# Designing a minibinder for a flavin reductase-like protein

The target is a flavin reductase-like domain-containing protein from Sphingomonadaceae, possibly represented here by a single domain. Its binding site combines an arginine-bearing N-terminal helix, strands carrying two tyrosines, and several polar loops.

Target sequence: MFRQSMRRLASSVSVVACLADGEWVGMSATSVTSLTMDPPALLVCVNKQASMAAHLTLGMHFSVNLLNREHEGLSAAFGSSKLRAERFKDGGWAAGSSGVPVMGEALAAIECTVDKMVEYGSHVIVIGRVEEVRMGNEAHPLVYFDGKYR

Starting binder, 73 residues: MELTPEDLEGKTDEEAAKAFAEQKDENMQFGEPGVAEKNADLIEDYFVARGYKPTGNNDPDAPMSEIFERVPQ

Here is the predicted structure of the unmutated complex.
Amino acid sequence: MFRQSMRRLASSVSVVACLADGEWVGMSATSVTSLTMDPPALLVCVNKQASMAAHLTLGMHFSVNLLNREHEGLSAAFGSSKLRAERFKDGGWAAGSSGVPVMGEALAAIECTVDKMVEYGSHVIVIGRVEEVRMGNEAHPLVYFDGKYR
Amino acid sequence: MELTPEDLEGKTDEEAAKAFAEQKDENMQFGEPGVAEKNADLIEDYFVARGYKPTGNNDPDAPMSEIFERVPQ
């Protein structure tokens, strides 16, 4: 019942990316939300069991990369272990100011520092203080709704 | 809960496609638990071996033909 209700919540799709022991890692996410402007901050909800979770602790850097409709395949690659080698090949990824991967083709790419973490059940809310924003070309955002990319 | 190939043997193709879509949708809504990714991979392998590929439709109530499509030979 709750799961079915959440399929009715249209969400923008992002890739959240960081460094794991010097390697670029990332995950597709629908849980990115703007939080406040004082200081500029966003949040993302991360499953504690996700491999990336260990690398999103206080003071660590990460990026939020807003996807457009052309990036459906890119989003799918971050959700499949079979496509791990393909994840950073497309999208115009380059090292950002903090060394984290930043997506040149994103609607916007936002570099953050983890400033606070709030645990709840299986997940942690990661609050990221915004360090730098790179705006890309305007395009139709990639949306996930009712089990489908839109 | 981790699925095995034996668990798939007890399912119809429609039931397996539904389970695949459920795992993929769960991952998009709530993030990747490693078990869900493994389960989806197992089911995907089953269909790929039979000449299918995923469409990107993760609606578990959709018919199998909308979740998986035949790969042209």

All structures and binding changes described here are computational predictions, not experimental observations. Each candidate is made from the current lead, initially the starting binder, and compared with it. Target residues are labelled as such; all others belong to the binder.

## Helix 2, the following loop and helix 3

Q: Q29 touches target M6 and hydrogen-bonds to its backbone, while loop residues G31 and E32 only graze target N47. What does Q29I+G31Q+E32D do?

A: Predicted binding is weaker. Q31 hydrogen-bonds to target T30, S31 and N47, and D32 to target N47. I29 rests against target M6 and R7 but loses the backbone bond, a cost that may outweigh those gains.

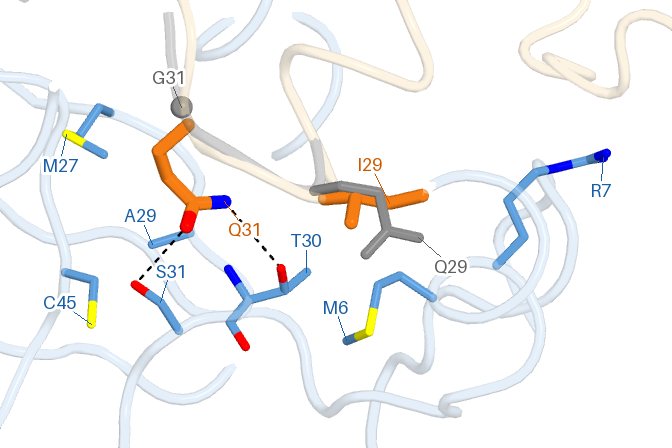
G31Q and Q29I, with old side chains in gray, new ones in orange, and target residues including M6, T30 and S31 in blue. Each close-up shows one of several predicted models, with close polar atoms joined by dashes; some don't hold up in repeat predictions, and the text doesn't count them.

Q: Loop residue P33 brushes target N47 and Q49. How does P33Y fare?

A: It is predicted to be tolerated, without improving on the current lead. Y33 contacts target M27 and hydrogen-bonds to the backbone of target S28. Elsewhere, D41 loses its packing against target K82, possibly offsetting this.

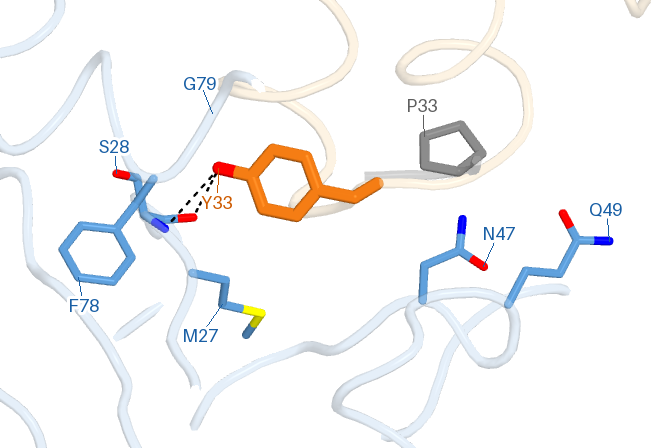
P33Y with target M27, S28, N47 and Q49.

Q: What if the same lightly engaged proline becomes serine, in P33S?

A: Predicted affinity is essentially unchanged, and proline stays. S33 is just as marginal a partner for target N47 and Q49, suggesting that the proline ring is not essential.

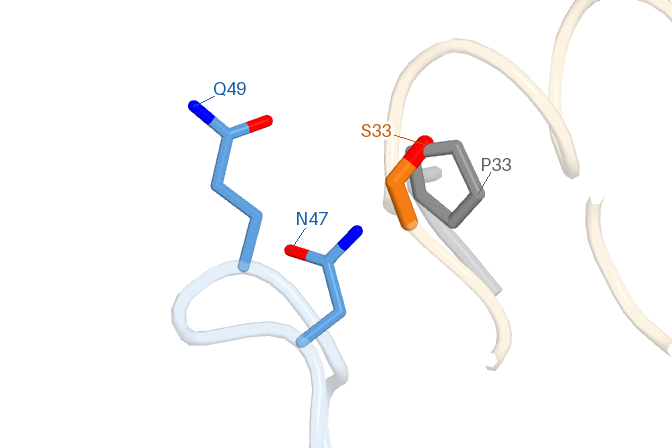
P33S beside target N47 and Q49.

Q: In helix 2, E26 forms a salt bridge with target R3, and M28 nestles against target V13, Y144 and Y149. In helix 3, E44 touches target K82. What follows from E26A+M28H+E44R?

A: The candidate underperforms in silico. A26 gives up the salt bridge, H28 gains a hydrogen bond to target Y149 but leaves target V13, and R44 brings positive charge near target K82. Any of the three could contribute.

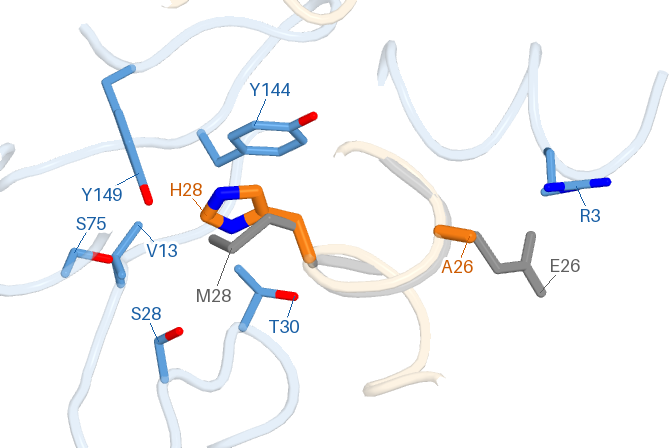
M28H and E26A with target R3, V13, Y144 and Y149.

Q: F30 in helix 2 lies against target F2 and M6, while D45 in helix 3 pairs with target K82. What does F30S+D45R do?

A: It is predicted to destabilize the complex severely. The binder cannot be placed reliably, so its new contacts are unknown. Removing an aromatic ring and reversing a salt-bridging charge are both plausible causes.

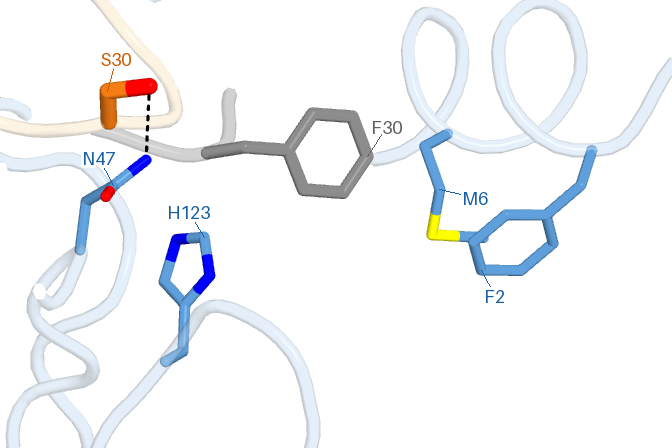
F30S with target F2, M6 and H123.

Q: G31, E32 and P33 all skim the region around target N47. How does G31Q+E32D+P33Y fare?

A: Predicted binding is stronger, and this becomes the current lead. Q31 hydrogen-bonds to target T30 and, through its backbone, target H123. D32 bonds to target N47, while Y33 reaches target M27 and S28. Since P33Y alone is neutral and the other two underperform alongside Q29I, either Q29I is harmful or the loop replacements work best together.

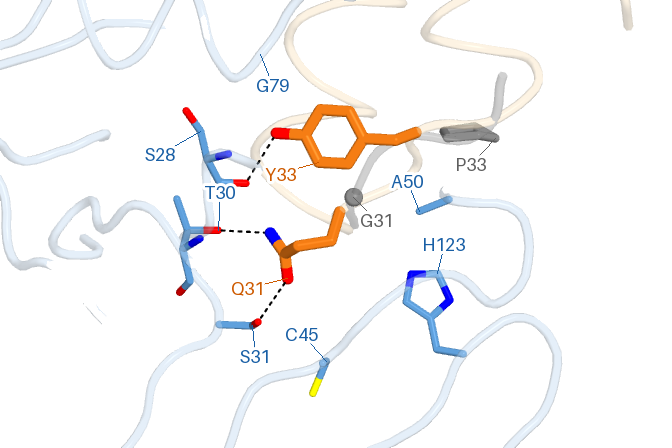
G31Q and P33Y with target S28, T30, S31 and H123.

## The central contacts and their flanks

Q: E44 leans on target K82, and N57, in the loop after helix 3, on target K148. What is the effect of E44N+N57H?

A: The pair is predicted to be damaging. H57 keeps its lysine neighbor, but N44 has no lasting contact. Losing negative charge near target K82 may be responsible.

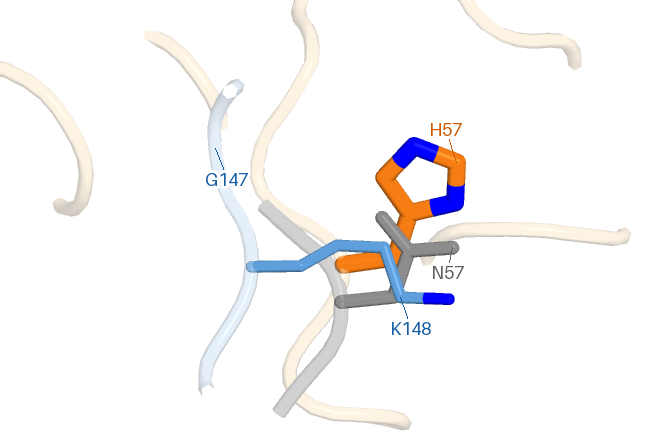
N57H beside target G147 and K148.

Q: K24 in helix 2 has slight contact with target G79, S80 and Y144, and D32 hydrogen-bonds to target N47. What about K24R+D32Y?

A: Predicted affinity is lower. R24 remains peripheral, while Y32 trades the hydrogen bond for packing against target H123. That trade seems the likelier cause, though it is not isolated.

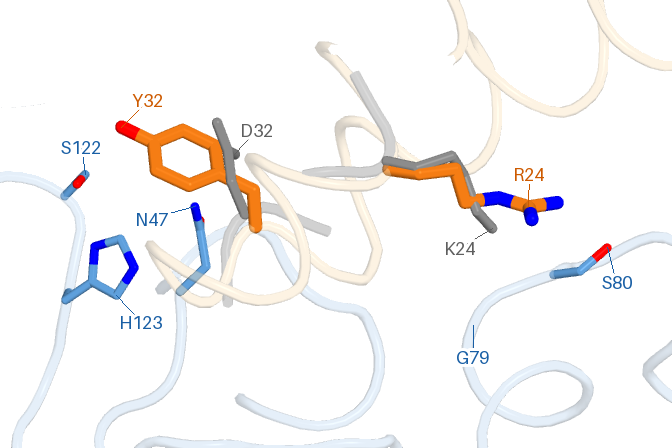
K24R and D32Y with target N47, G79, S80 and H123.

Q: F30 now touches target F2, R3 and M6, and loop residue N58 hydrogen-bonds to target Y144. How does F30T+N58S compare?

A: It underperforms in silico. Backbone bonds survive, from T30 to target H123 and from S58 to target G147. The aromatic packing and the bond to target Y144 both disappear, and either loss could matter.

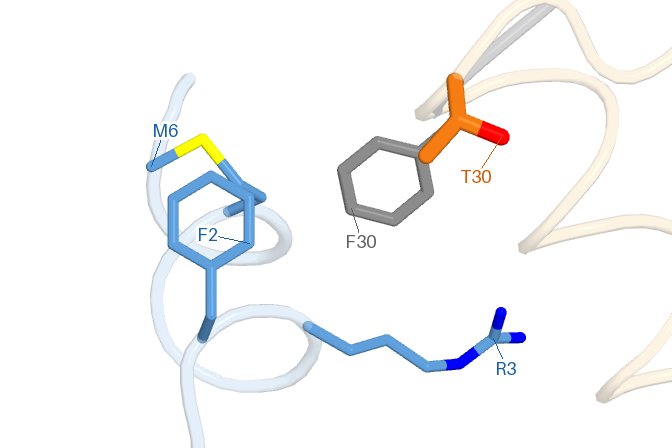
F30T with target F2, R3 and M6.

Q: M28 sits among target V13, Y144 and Y149, with E44 against target K82. What does M28Y+E44H do?

A: The complex is predicted to be destabilized. Y28 keeps both tyrosine contacts and hydrogen-bonds to target Y149, but touches target S28 instead of target V13. H44 still meets the lysine, without a negative charge. A rigid ring may fit less well than methionine, or the lost charge may count.

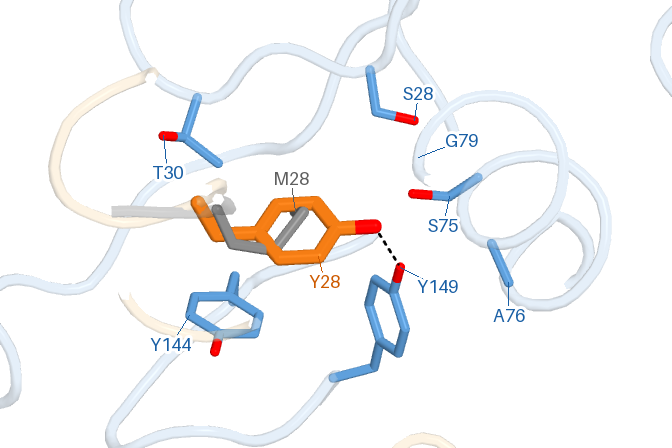
M28Y with target S28, Y144 and Y149.

Q: N58 bonds to target Y144 and, backbone to backbone, target G147. What happens with N58D?

A: Weaker binding is predicted. D58 holds target G147 but loses the tyrosine bond. Aspartate matches asparagine in size yet lacks its hydrogen-bond donor, which suggests that the amide matters.

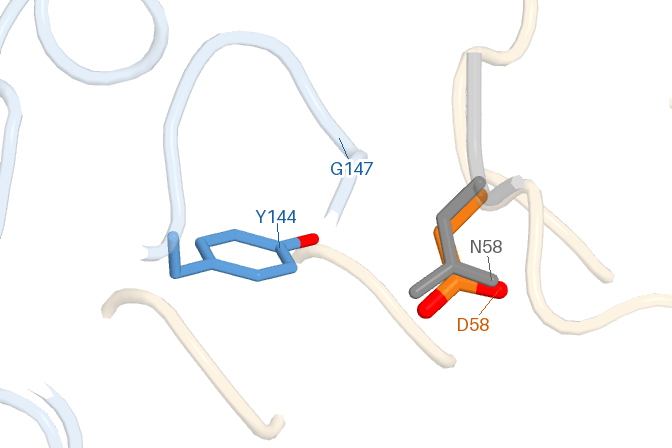
N58D beside target Y144 and G147.

Q: M28 contacts the target's strands and F30 its N-terminal helix. How does M28I+F30S fare?

A: These replacements are predicted to be damaging. Both backbone hydrogen bonds persist, but I28 packs only against target Y144, and S30 loses the helix contacts. Less buried nonpolar surface is the likely explanation.

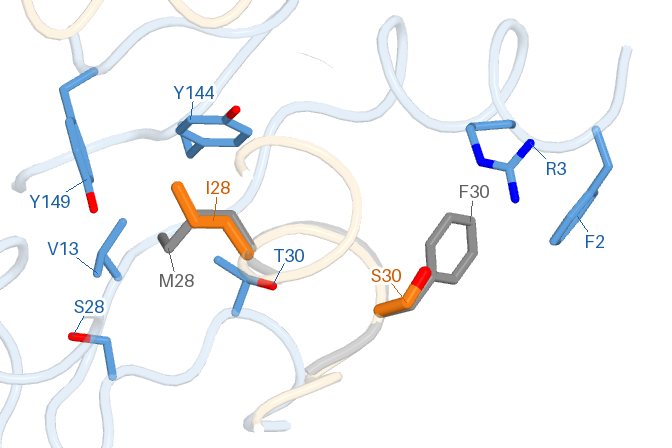
M28I and F30S with target F2, R3, V13, Y144 and Y149.

Q: Q31 hydrogen-bonds to target T30 and rests against target S31. What does Q31K do?

A: Predicted affinity is far lower. K31 touches target S31 and C45 but loses the bond to target T30, and Y33 loses its bond to target S28. This spot probably suits a neutral amide better than a charge with no partner.

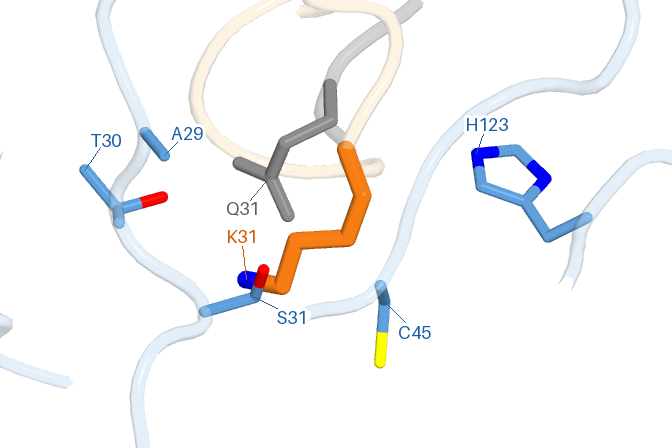
Q31K with target T30, S31, C45 and H123.

Q: D25 in helix 2 pairs with target R7 and bonds to target Y144. In helix 3, D41 bonds to target S81 and E44 touches target K82. What follows from D25E+D41M+E44Y?

A: In silico, the candidate underperforms. E25 keeps the tyrosine bond but not the salt bridge. M41 and Y44 both lie against target K82, and the bond from position 41 to target S81 is gone. Poorer charge pairing may explain the result.

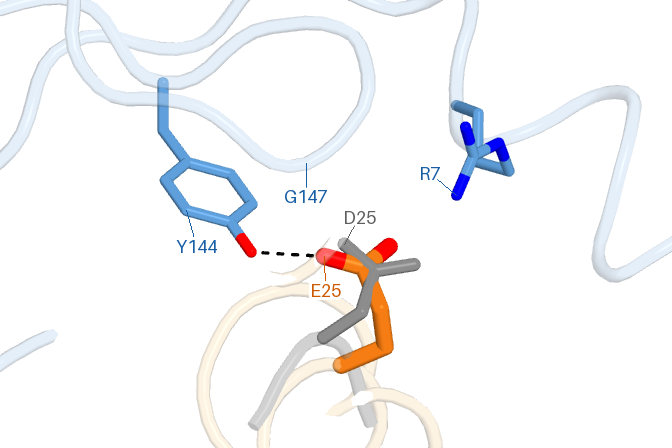
D25E with target R7, Y144 and G147.

Q: K24 only grazes target G79, S80 and Y144. How does K24Q compare?

A: Predicted binding is about the same, so lysine stays. Q24 also makes little contact, consistent with a minor role for this side chain.

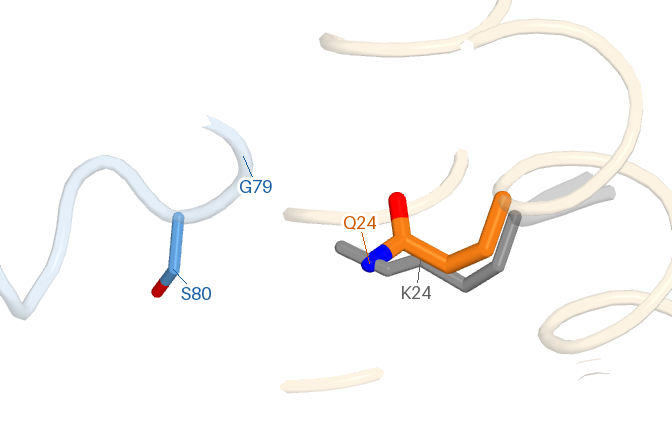
K24Q beside target G79 and S80.

## Around the target's N-terminal helix and C-terminal tyrosines

Q: Of two loop residues, E2 has no persistent target contact and P60 brushes target R7. What does E2L+P60E do?

A: It is predicted to stabilize the complex, and both replacements enter the current lead. E60 forms salt bridges with target R3 and R7 and a hydrogen bond with target Q4. Target R3 also switches its salt bridge from E26 to D25. L2 remains unengaged, making E60 the likelier contributor, although neither is tested alone.

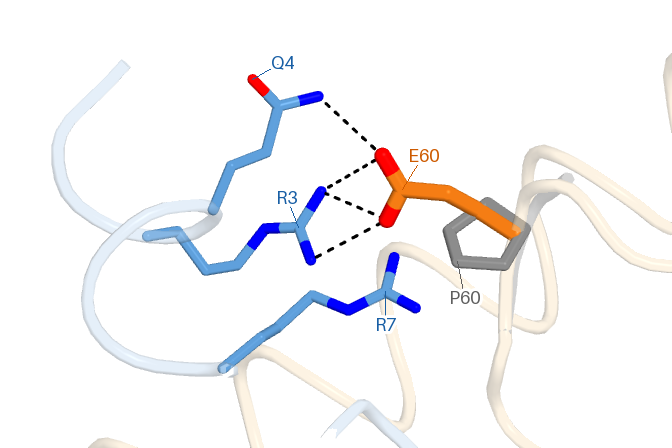
P60E with target R3, Q4 and R7.

Q: N58 still links target Y144 and G147. What does N58S do on its own?

A: Predicted binding is much weaker. Like aspartate, serine retains target G147 but loses the bond to target Y144, probably because it is too short. Both the reach and the chemistry of asparagine appear to matter.

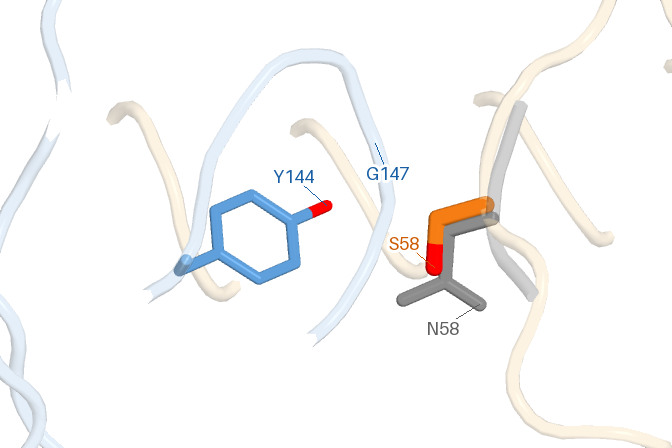
N58S beside target Y144 and G147.

Q: F30 now rests on target F2 and R3, with its backbone bonded to target H123. How does F30D fare?

A: The replacement is predicted to be damaging. D30 hydrogen-bonds to target N47 and H123 but abandons the helix packing, and neighboring Q29 and Q31 lose contacts. Added polar bonds apparently cannot replace the ring.

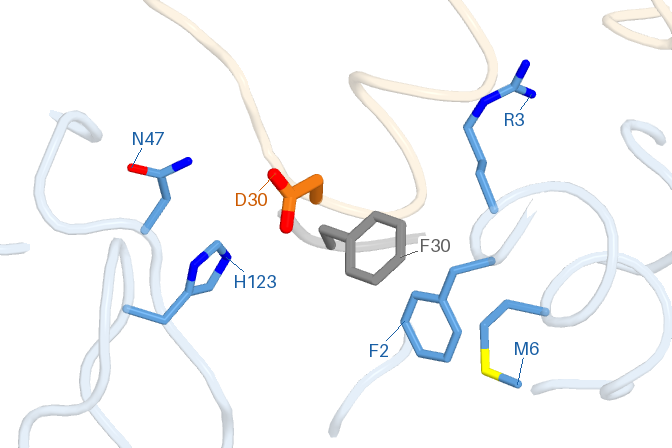
F30D with target F2, R3, N47 and H123.

Q: Loop residue G56 makes only glancing contact with target G147 and Y149. What is the effect of G56L?

A: It is predicted to be advantageous and joins the current lead. L56 settles against target E72 and Y149, probably covering surface that glycine leaves exposed.

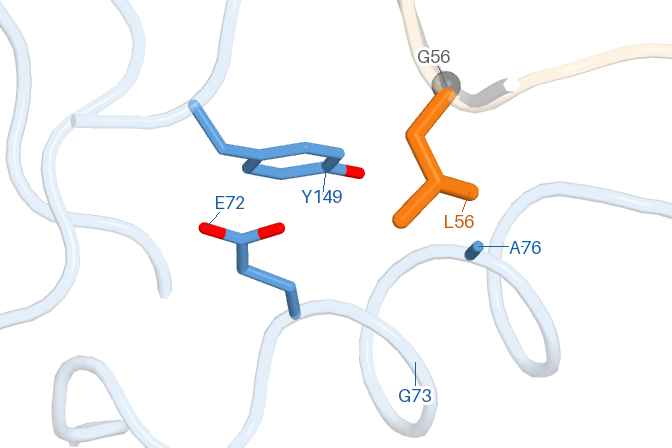
G56L with target E72, A76 and Y149.

## The whole interface

The best design carries E2L+G31Q+E32D+P33Y+G56L+P60E. Its predicted binding is far stronger than the starting binder's, and its interface is modelled with confidence.

Final sequence: MLLTPEDLEGKTDEEAAKAFAEQKDENMQFQDYGVAEKNADLIEDYFVARGYKPTLNNDEDAPMSEIFERVPQ

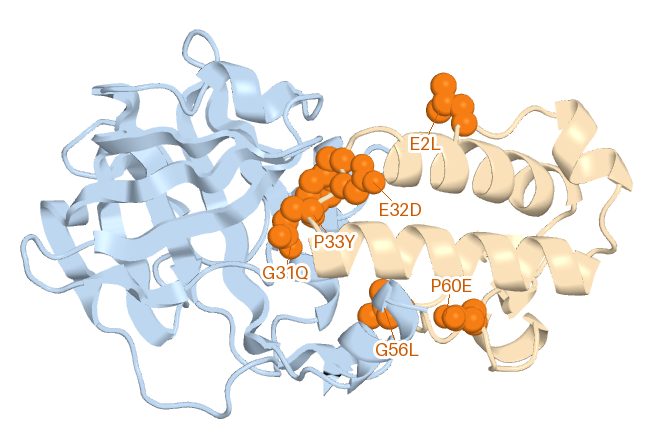
The final complex, with the target pale blue, the binder pale orange and side chains that differ from the start as orange spheres.

The predictions favor nonpolar anchors: flexible M28 against target Y144 and Y149, aromatic F30 against target F2 and R3, and L56 beside target Y149. They also favor neutral amides at Q31 and N58, bonding to target T30 and Y144 respectively. In combination with Q31, they favor D32 toward target N47 and Y33 toward target M27 and S28.

Acidic side chains are predicted to suit the basic flanks, with D25, D59, E60 and D61 facing target R3 or R7, and D41, E44 and D45 facing target K82. The predictions argue against lysine at binder position 31, serine or aspartate at 58, and small polar residues at 30. Less firmly, because those replacements come only in combinations, they discourage replacing M28 or Q29 and placing positive charge near target K82.